An arginine on one of the target's helices marked one end of this site, its positive charge lying beside a hydrophobic patch and near an exposed β-strand. The target was the NADP-reducing hydrogenase subunit HndB, and the binder was a nanobody. All structures and effects on binding described here were calculated, and none was measured.

Target sequence: MNLEELKAIRDKAQKDIQLRQKQARVKIVVGMGTSGIASGAREVLKAFVDEIANRNLVDVMVTQTGEKGLASQEPMIEVLEEGKPGVVYGNMSPEKAKKVVAEHIVNGNPVLEYVIETT

Starting nanobody: EVQLVESGGGLVQAGGFLRLSCELRGSTISGYFMAWFRQAPGKEREFVAGMRVASLYEEFVKGRFTISRDNAKSTVYLQMSSLKPEDTAIYFCARSSPNGGYPFPEGVDYWGRGTQVTVSS

Folding the sequences together gives this model.
Amino acid sequence: MNLEELKAIRDKAQKDIQLRQKQARVKIVVGMGTSGIASGAREVLKAFVDEIANRNLVDVMVTQTGEKGLASQEPMIEVLEEGKPGVVYGNMSPEKAKKVVAEHIVNGNPVLEYVIETT
Amino acid sequence: EVQLVESGGGLVQAGGFLRLSCELRGSTISGYFMAWFRQAPGKEREFVAGMRVASLYEEFVKGRFTISRDNAKSTVYLQMSSLKPEDTAIYFCARSSPNGGYPFPEGVDYWGRGTQVTVSS
């Protein structure tokens, strides 16, 4: 491998970092109020972060927020994509988070059986 | 020995900018959740931002801070903008294992010593 090839690898890596900083196609908002945490929101948050990392989805941002929605529907998360209505999922679990990543985030198909609201 | 070294803190006026850096020595950040926490006097240490691949932010950040990382340099950054007096705190770099309980303090493997950020009105 010559010097120009090494420079190209470095430059590509730096460009990828800059693209991550400038854009997120998808934003995931996880409710982390006291009742959400009691219902398992920490495990849901970790499952999203882990599954996104396992799939190397570089265009996703996650935000955790305080109270979100009704306790009977927690853990709750919202998926936001520019130009589309927000989709709120309730009664989430780590297994359901993996399915949302695969179907909604990767394939563009909301997981309708988990949806509790659109915004 | 594994060591997290923060830099880039200082005194700035409200509305100002800072870029914090954290270099990991003696190990790797590749594959690990890297994070920034902060602690104001008399308050508990609180999560600010973190990432493994996707960025994760606490709600109070509201788009003002950007976390990034350079795995080849074993370095994580926090670009801070629109700084407010409420952002005054010691900022700590942290690494959590993939099996740890991030973004929570009890899931952290290694803490940096912290860098002071002071935002004057």

Residues are numbered sequentially along each chain, without an antibody scheme, and mutations always refer to the nanobody. At the start, CDR2 paired with the target's strand at Val62 and Gln64, while CDR3 lay against the helix running through the target's Arg42, Lys46, Val49 and Asp50. Each trial was built on and compared with the baseline, the best design up to that point.

## Trial 1: S55R

S55R, in CDR2, outperformed the starting design in silico and became the baseline. Both serine and arginine made a backbone hydrogen bond with the target's Val62, so the immediate contacts did not explain the gain. Later models showed the nanobody's Arg55 resting against the target's Gln21, which may have contributed.

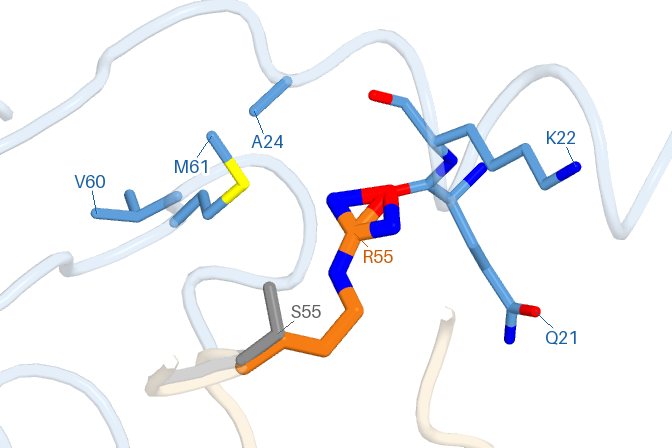
S55R near the target's Gln21, Val60 and Met61, with the old side chain gray, the new one orange and target residues blue. These views use one predicted model apiece and draw its polar contacts as dashes; the text follows the consensus of the predictions, so the two can differ.

## Trial 2: Y102E

Y102E, in CDR3, scored far below the baseline. The tyrosine had lain against the target's Lys46 and Val49 and hydrogen-bonded to Asp50. Glutamate kept only the Val49 contact and brought a negative charge close to Asp50, and the pose shifted. Repulsion and the loss of the ring probably both mattered.

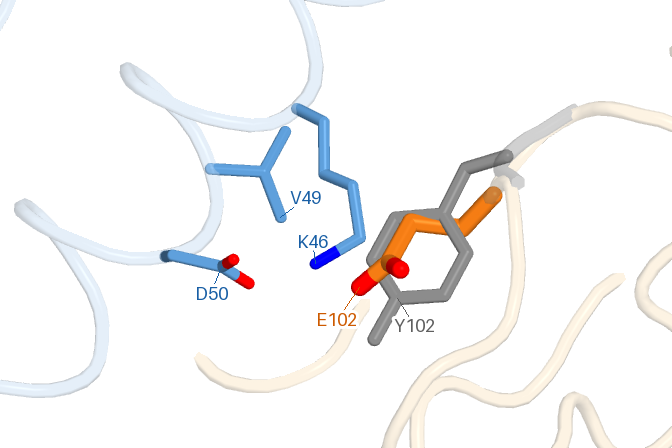
Y102E beside the target's Lys46, Val49 and Asp50.

## Trial 3: R52H

R52H ranked far lower and was dropped. This CDR2 arginine had formed a salt bridge with the target's Asp50 and touched Ala53, whereas the variant could not be placed reliably. Histidine is shorter and mostly neutral, so it probably could not sustain the charge pair.

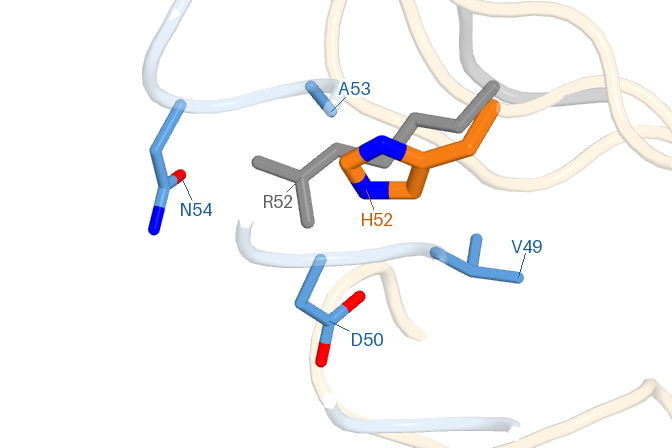
R52H overlaid on the earlier pose, near the target's Asp50, Ala53 and Asn54.

## Trial 4: F33M and L56D

Together, F33M and L56D underperformed badly in silico, leaving the binding mode uncertain. Phe33 in CDR1 had contacted the target's Val49, and Leu56 in CDR2 had nestled among the target's Leu45, Val62 and Thr63. Burying an aspartate in that largely nonpolar spot was a plausible cost, although neither mutation was tested alone.

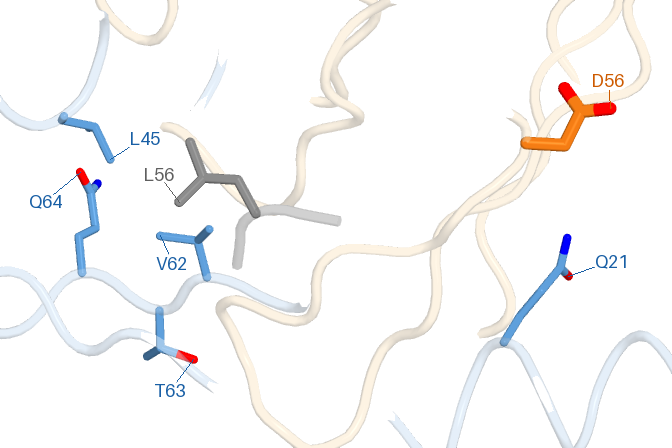
L56D overlaid on the earlier pose, near the target's Leu45, Val62 and Thr63.

## Trial 5: S30E and L56I

S30E with L56I scored above the baseline, and both were carried forward. Position 30 in CDR1 had no lasting contact with the target before or after. Isoleucine at 56 kept the target's Val62 and traded Leu45 and Thr63 for Val49 and Gln64, while the nanobody's Glu58 lost its packing against Gln64. The branched side chain may have fitted better between helix and strand, but its effect was not separated from that of S30E.

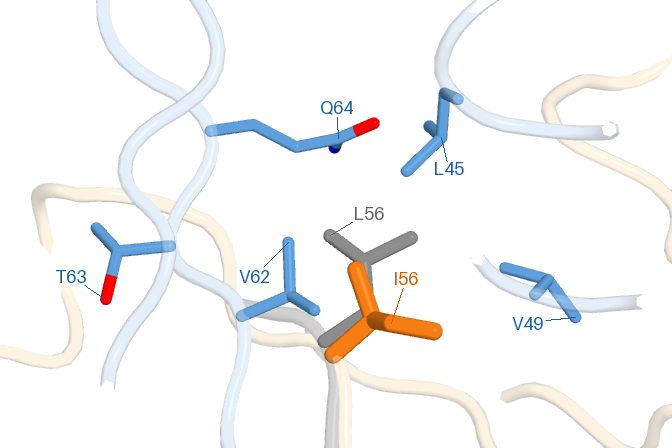
L56I among the target's Leu45, Val49, Val62 and Gln64.

## Trial 6: R55M, I56H and Y57L

R55M, I56H and Y57L ranked far below the baseline and gave no dependable pose. Arg55 and Tyr57 had paired through their backbones with the target's strand, their side chains touching the target's Gln21 and Met61, respectively. Between them, Ile56 had met the target's Val49, Val62 and Gln64. Changing all three may have unsettled the pairing, with no single cause identifiable.

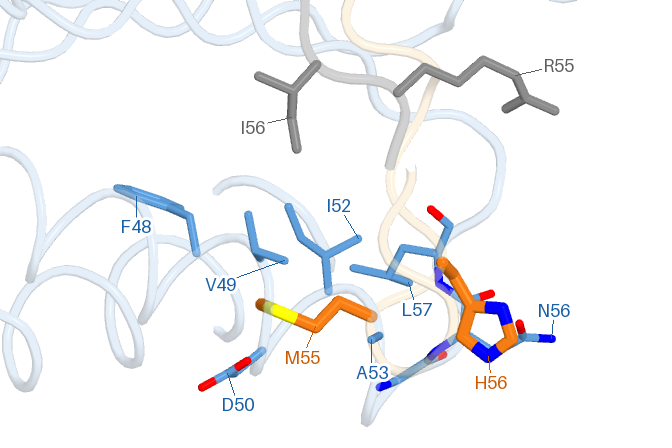
R55M and I56H overlaid on the earlier pose, with the target's Phe48, Val49 and Ile52.

## Trial 7: R55P, E58T and P103Y

The combination of R55P, E58T and P103Y was expected to reduce affinity sharply, and its placement was unresolved. Proline lacks a backbone NH and could have disturbed the pairing of position 55 with the target's Val62. The mutations also replaced Glu58, which had hydrogen-bonded to the target's Gln64, and put a bulky ring where Pro103 had met the target's Leu45.

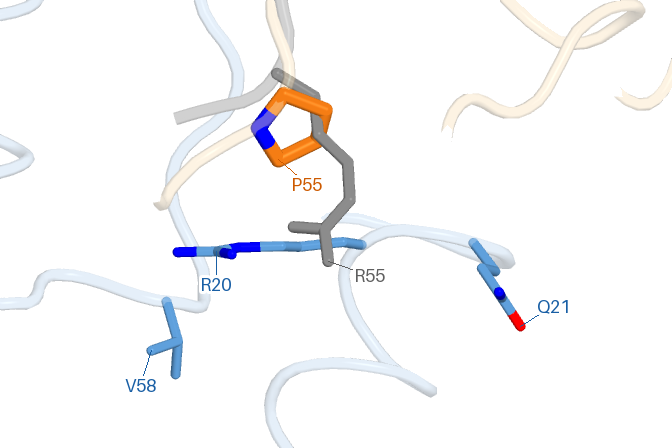
R55P near the target's Arg20, Gln21 and Val58.

## Trial 8: Y57L and F104R

Y57L with F104R scored far lower, with no trustworthy model of the complex. Tyr57 had covered the target's Met61, and Phe104 in CDR3 had sat against the target's Met32, Arg42 and Leu45. An arginine at 104 would bring positive charge to a partly hydrophobic patch already bordered by Arg42, though losing the Tyr57 ring may also have hurt.

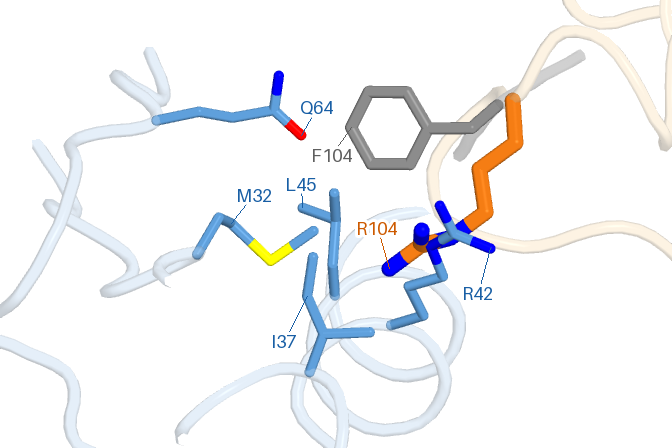
F104R overlaid on the earlier pose, near the target's Met32, Arg42 and Leu45.

## Trial 9: R55S and E106D

R55S and E106D underperformed the baseline by a wide margin in silico. Serine kept the backbone bond to the target's Val62 but lost the packing on Gln21, while aspartate at 106 in CDR3 preserved the salt bridge to the target's Arg42. New framework contacts appeared, from the nanobody's Phe17, Phe65 and Gln79 to the target's Arg10, Gln21 and Ile17, respectively. Since R55S undid the gain of trial 1, it was the likelier cause.

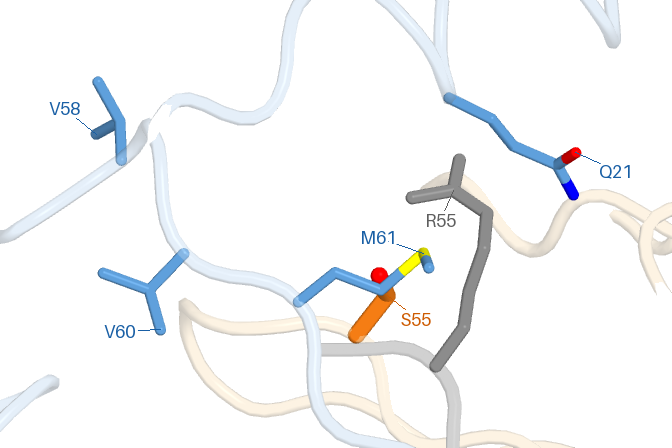
R55S near the target's Gln21, Val60 and Met61.

## Trial 10: R52K and P103A

R52K with P103A ranked higher and became the baseline. Unlike histidine, lysine kept the salt bridge to the target's Asp50 and the contact with Ala53, and it also reached Val49. Alanine at 103 only grazed the target's Leu45 and Gln64. Elsewhere in CDR3, Pro98 gained a backbone hydrogen bond to the target's Lys46, and Tyr102 settled against Asp50. Removing Pro103 may have let the loop adjust, but the credit belonged to the pair.

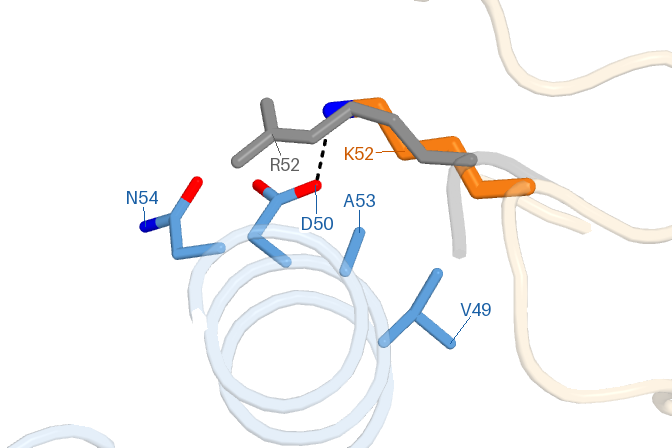
R52K beside the target's Val49, Asp50 and Ala53.

## Trial 11: F104L

F104L alone scored far below the baseline, and the variant found no reliable position on the target. Phenylalanine had lain against the target's Met32 and Arg42. Leucine is also hydrophobic, so the loss suggested a need for the ring's size or flat face, which can pack against both methionine and arginine.

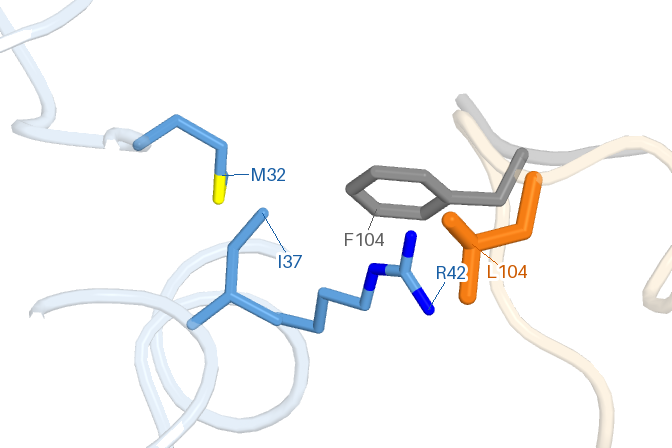
F104L overlaid on the earlier pose, near the target's Met32, Ile37 and Arg42.

## Trial 12: A54I, I56M and F104Y

A54I, I56M and F104Y ranked much lower, leaving the pose in doubt. Ala54 in CDR2 had fitted against the target's Ile52 and Val60, where isoleucine may have been too large. Methionine changed the shape facing the target's Val49 and Val62, and tyrosine added a hydroxyl to the ring that had met Met32. Any of these could have been responsible.

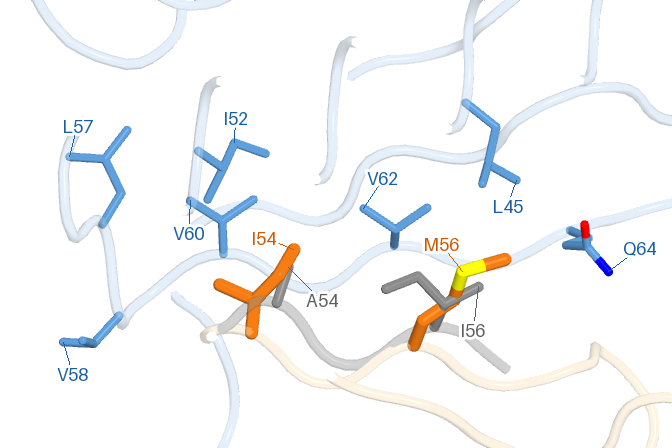
A54I and I56M near the target's Ile52, Val60 and Val62.

## Trial 13: G100S, G101Y and E106D

G100S, G101Y and E106D, all in CDR3, were expected to enhance affinity and were carried forward. Gly100 had only brushed the target's Lys46, whereas serine made a backbone hydrogen bond to it. Gly101 had lacked a steady partner, but tyrosine lay against the target's Arg42 and Glu43 and hydrogen-bonded to Glu43.

Asp106 restored the salt bridge to Arg42, which Glu106 was by then hardly touching, and Phe104 gained the target's Ile37. Replacing two glycines may also have steadied the loop, although the individual contributions remained unknown.

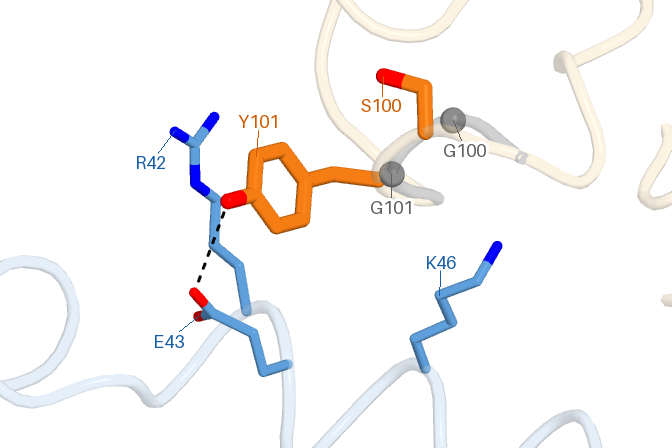
G100S and G101Y beside the target's Arg42, Glu43 and Lys46.

## Trial 14: R55K and F104R

R55K with F104R underperformed heavily in silico, and no convincing pose emerged. Lysine kept the charge of the arginine that had touched the target's Gln21, but the phenylalanine against the target's Met32, Ile37 and Arg42 was gone. In light of trial 11, losing that ring was the stronger suspect.

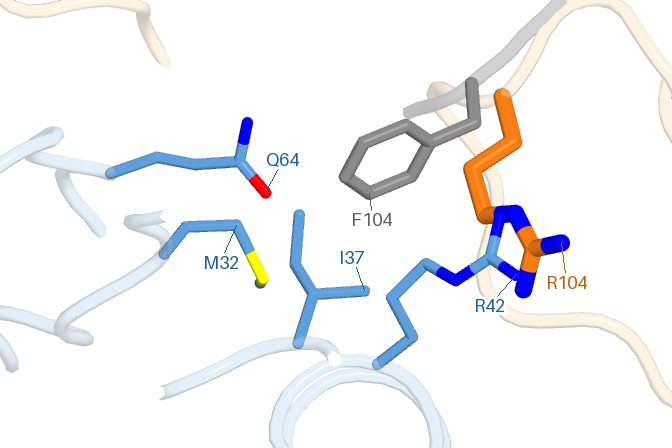
F104R overlaid on the earlier pose, near the target's Met32, Ile37 and Arg42.

## Trial 15: P98Q, Y102R and F104D

P98Q, Y102R and F104D scored far below the baseline. Gln98 lost the backbone bond to the target's Lys46, and Arg102 held none of the tyrosine's contacts, despite its charge complementing the target's Asp50. Asp104 formed a salt bridge with the target's Arg42 but gave up Met32 and Ile37.

The nanobody's Ser100 also lost its bond to Lys46, while Tyr101 moved from Arg42 and Glu43 toward Leu45 and Lys46. The new charge pair apparently could not offset the lost packing and hydrogen bonds.

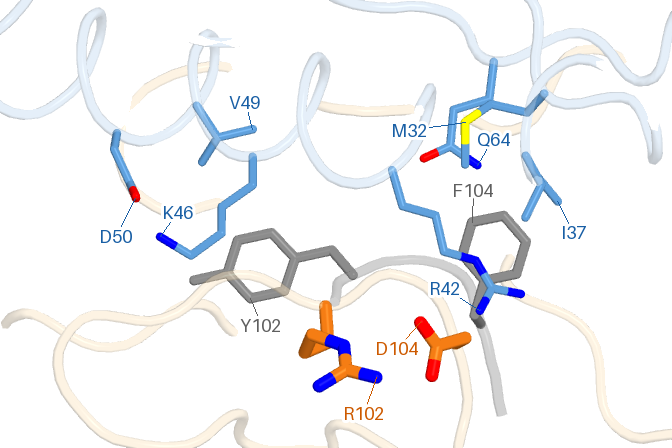
Y102R and F104D with the target's Met32, Arg42, Lys46 and Asp50.

## Trial 16: S100Y

S100Y ranked about level with the baseline, which was retained. Tyrosine made only glancing contact with the target's Lys46 in place of serine's backbone bond, while the nanobody's Arg55 gained a backbone bond to the target's Val60. These changes may have balanced, or position 100 may simply have been tolerant.

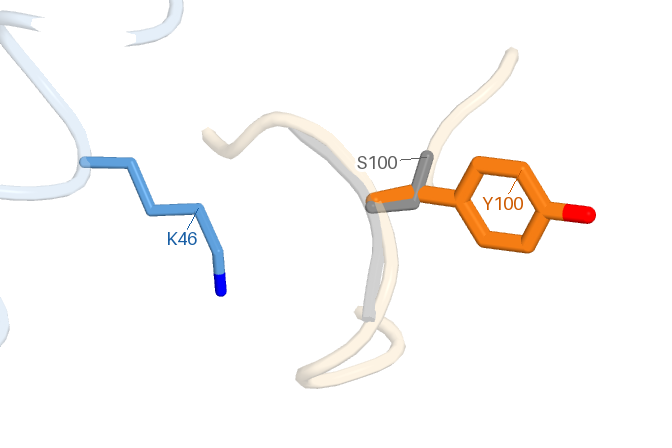
S100Y beside the target's Lys46.

## Trial 17: R55F, S100A and Y101F

R55F, S100A and Y101F ranked far lower, without a credible pose. Phenylalanine at 101 lacked the hydroxyl suited to bonding with the target's Glu43, and at 55 it replaced the flexible, charged side chain beside the target's Gln21. Given the tolerance seen in trial 16, S100A near the target's Lys46 seemed the least likely cause.

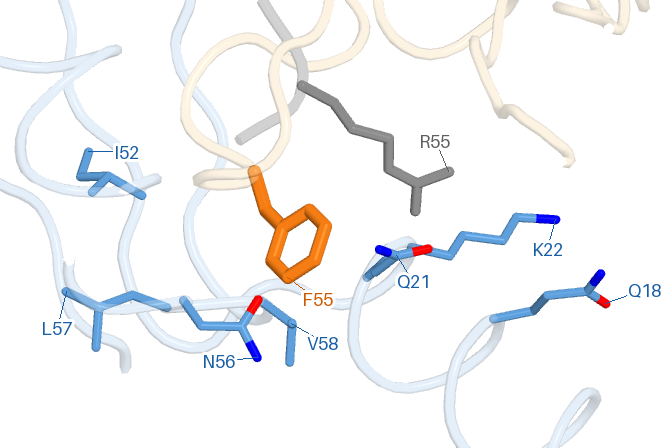
R55F overlaid on the earlier pose, near the target's Gln18, Gln21 and Lys22.

## The resulting design

The best design came from trial 13. It carried S30E, R52K, S55R, L56I, G100S, G101Y, P103A and E106D, scored far above the starting nanobody, and had a confidently predicted interface.

Final nanobody: EVQLVESGGGLVQAGGFLRLSCELRGSTIEGYFMAWFRQAPGKEREFVAGMKVARIYEEFVKGRFTISRDNAKSTVYLQMSSLKPEDTAIYFCARSSPNSYYAFPDGVDYWGRGTQVTVSS

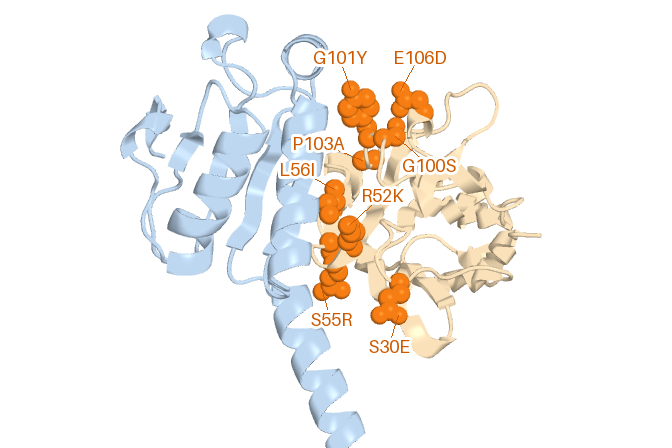
The final complex, with the target pale blue, the nanobody pale orange and side chains differing from the start shown as orange spheres.

## What the target wants

Along the strand, the predictions favored CDR2 backbone pairing with the target's Val62 and Gln64, with arginine at nanobody position 55 and a branched hydrophobic residue at 56. The best design also kept a small Ala54, Tyr57 over the target's Met61, and Glu58 and Glu59 bonding to the target's Gln64 and Thr65, though none of these was tested alone.

Along the helix, they favored a long, positive side chain at 52 and tyrosine at 102, both engaging the target's Asp50. Around the target's Arg42, the preferred set was phenylalanine at 104, tyrosine at 101 reaching Glu43, and aspartate at 106. Position 100 accepted either serine or tyrosine.

The predictions most clearly disfavored an acid at 102, histidine at 52 and leucine at 104, and every combination that replaced Phe104 or Arg55 also ranked far lower. Charge pairs appeared most useful alongside the aromatic packing, and a poor substitute for it.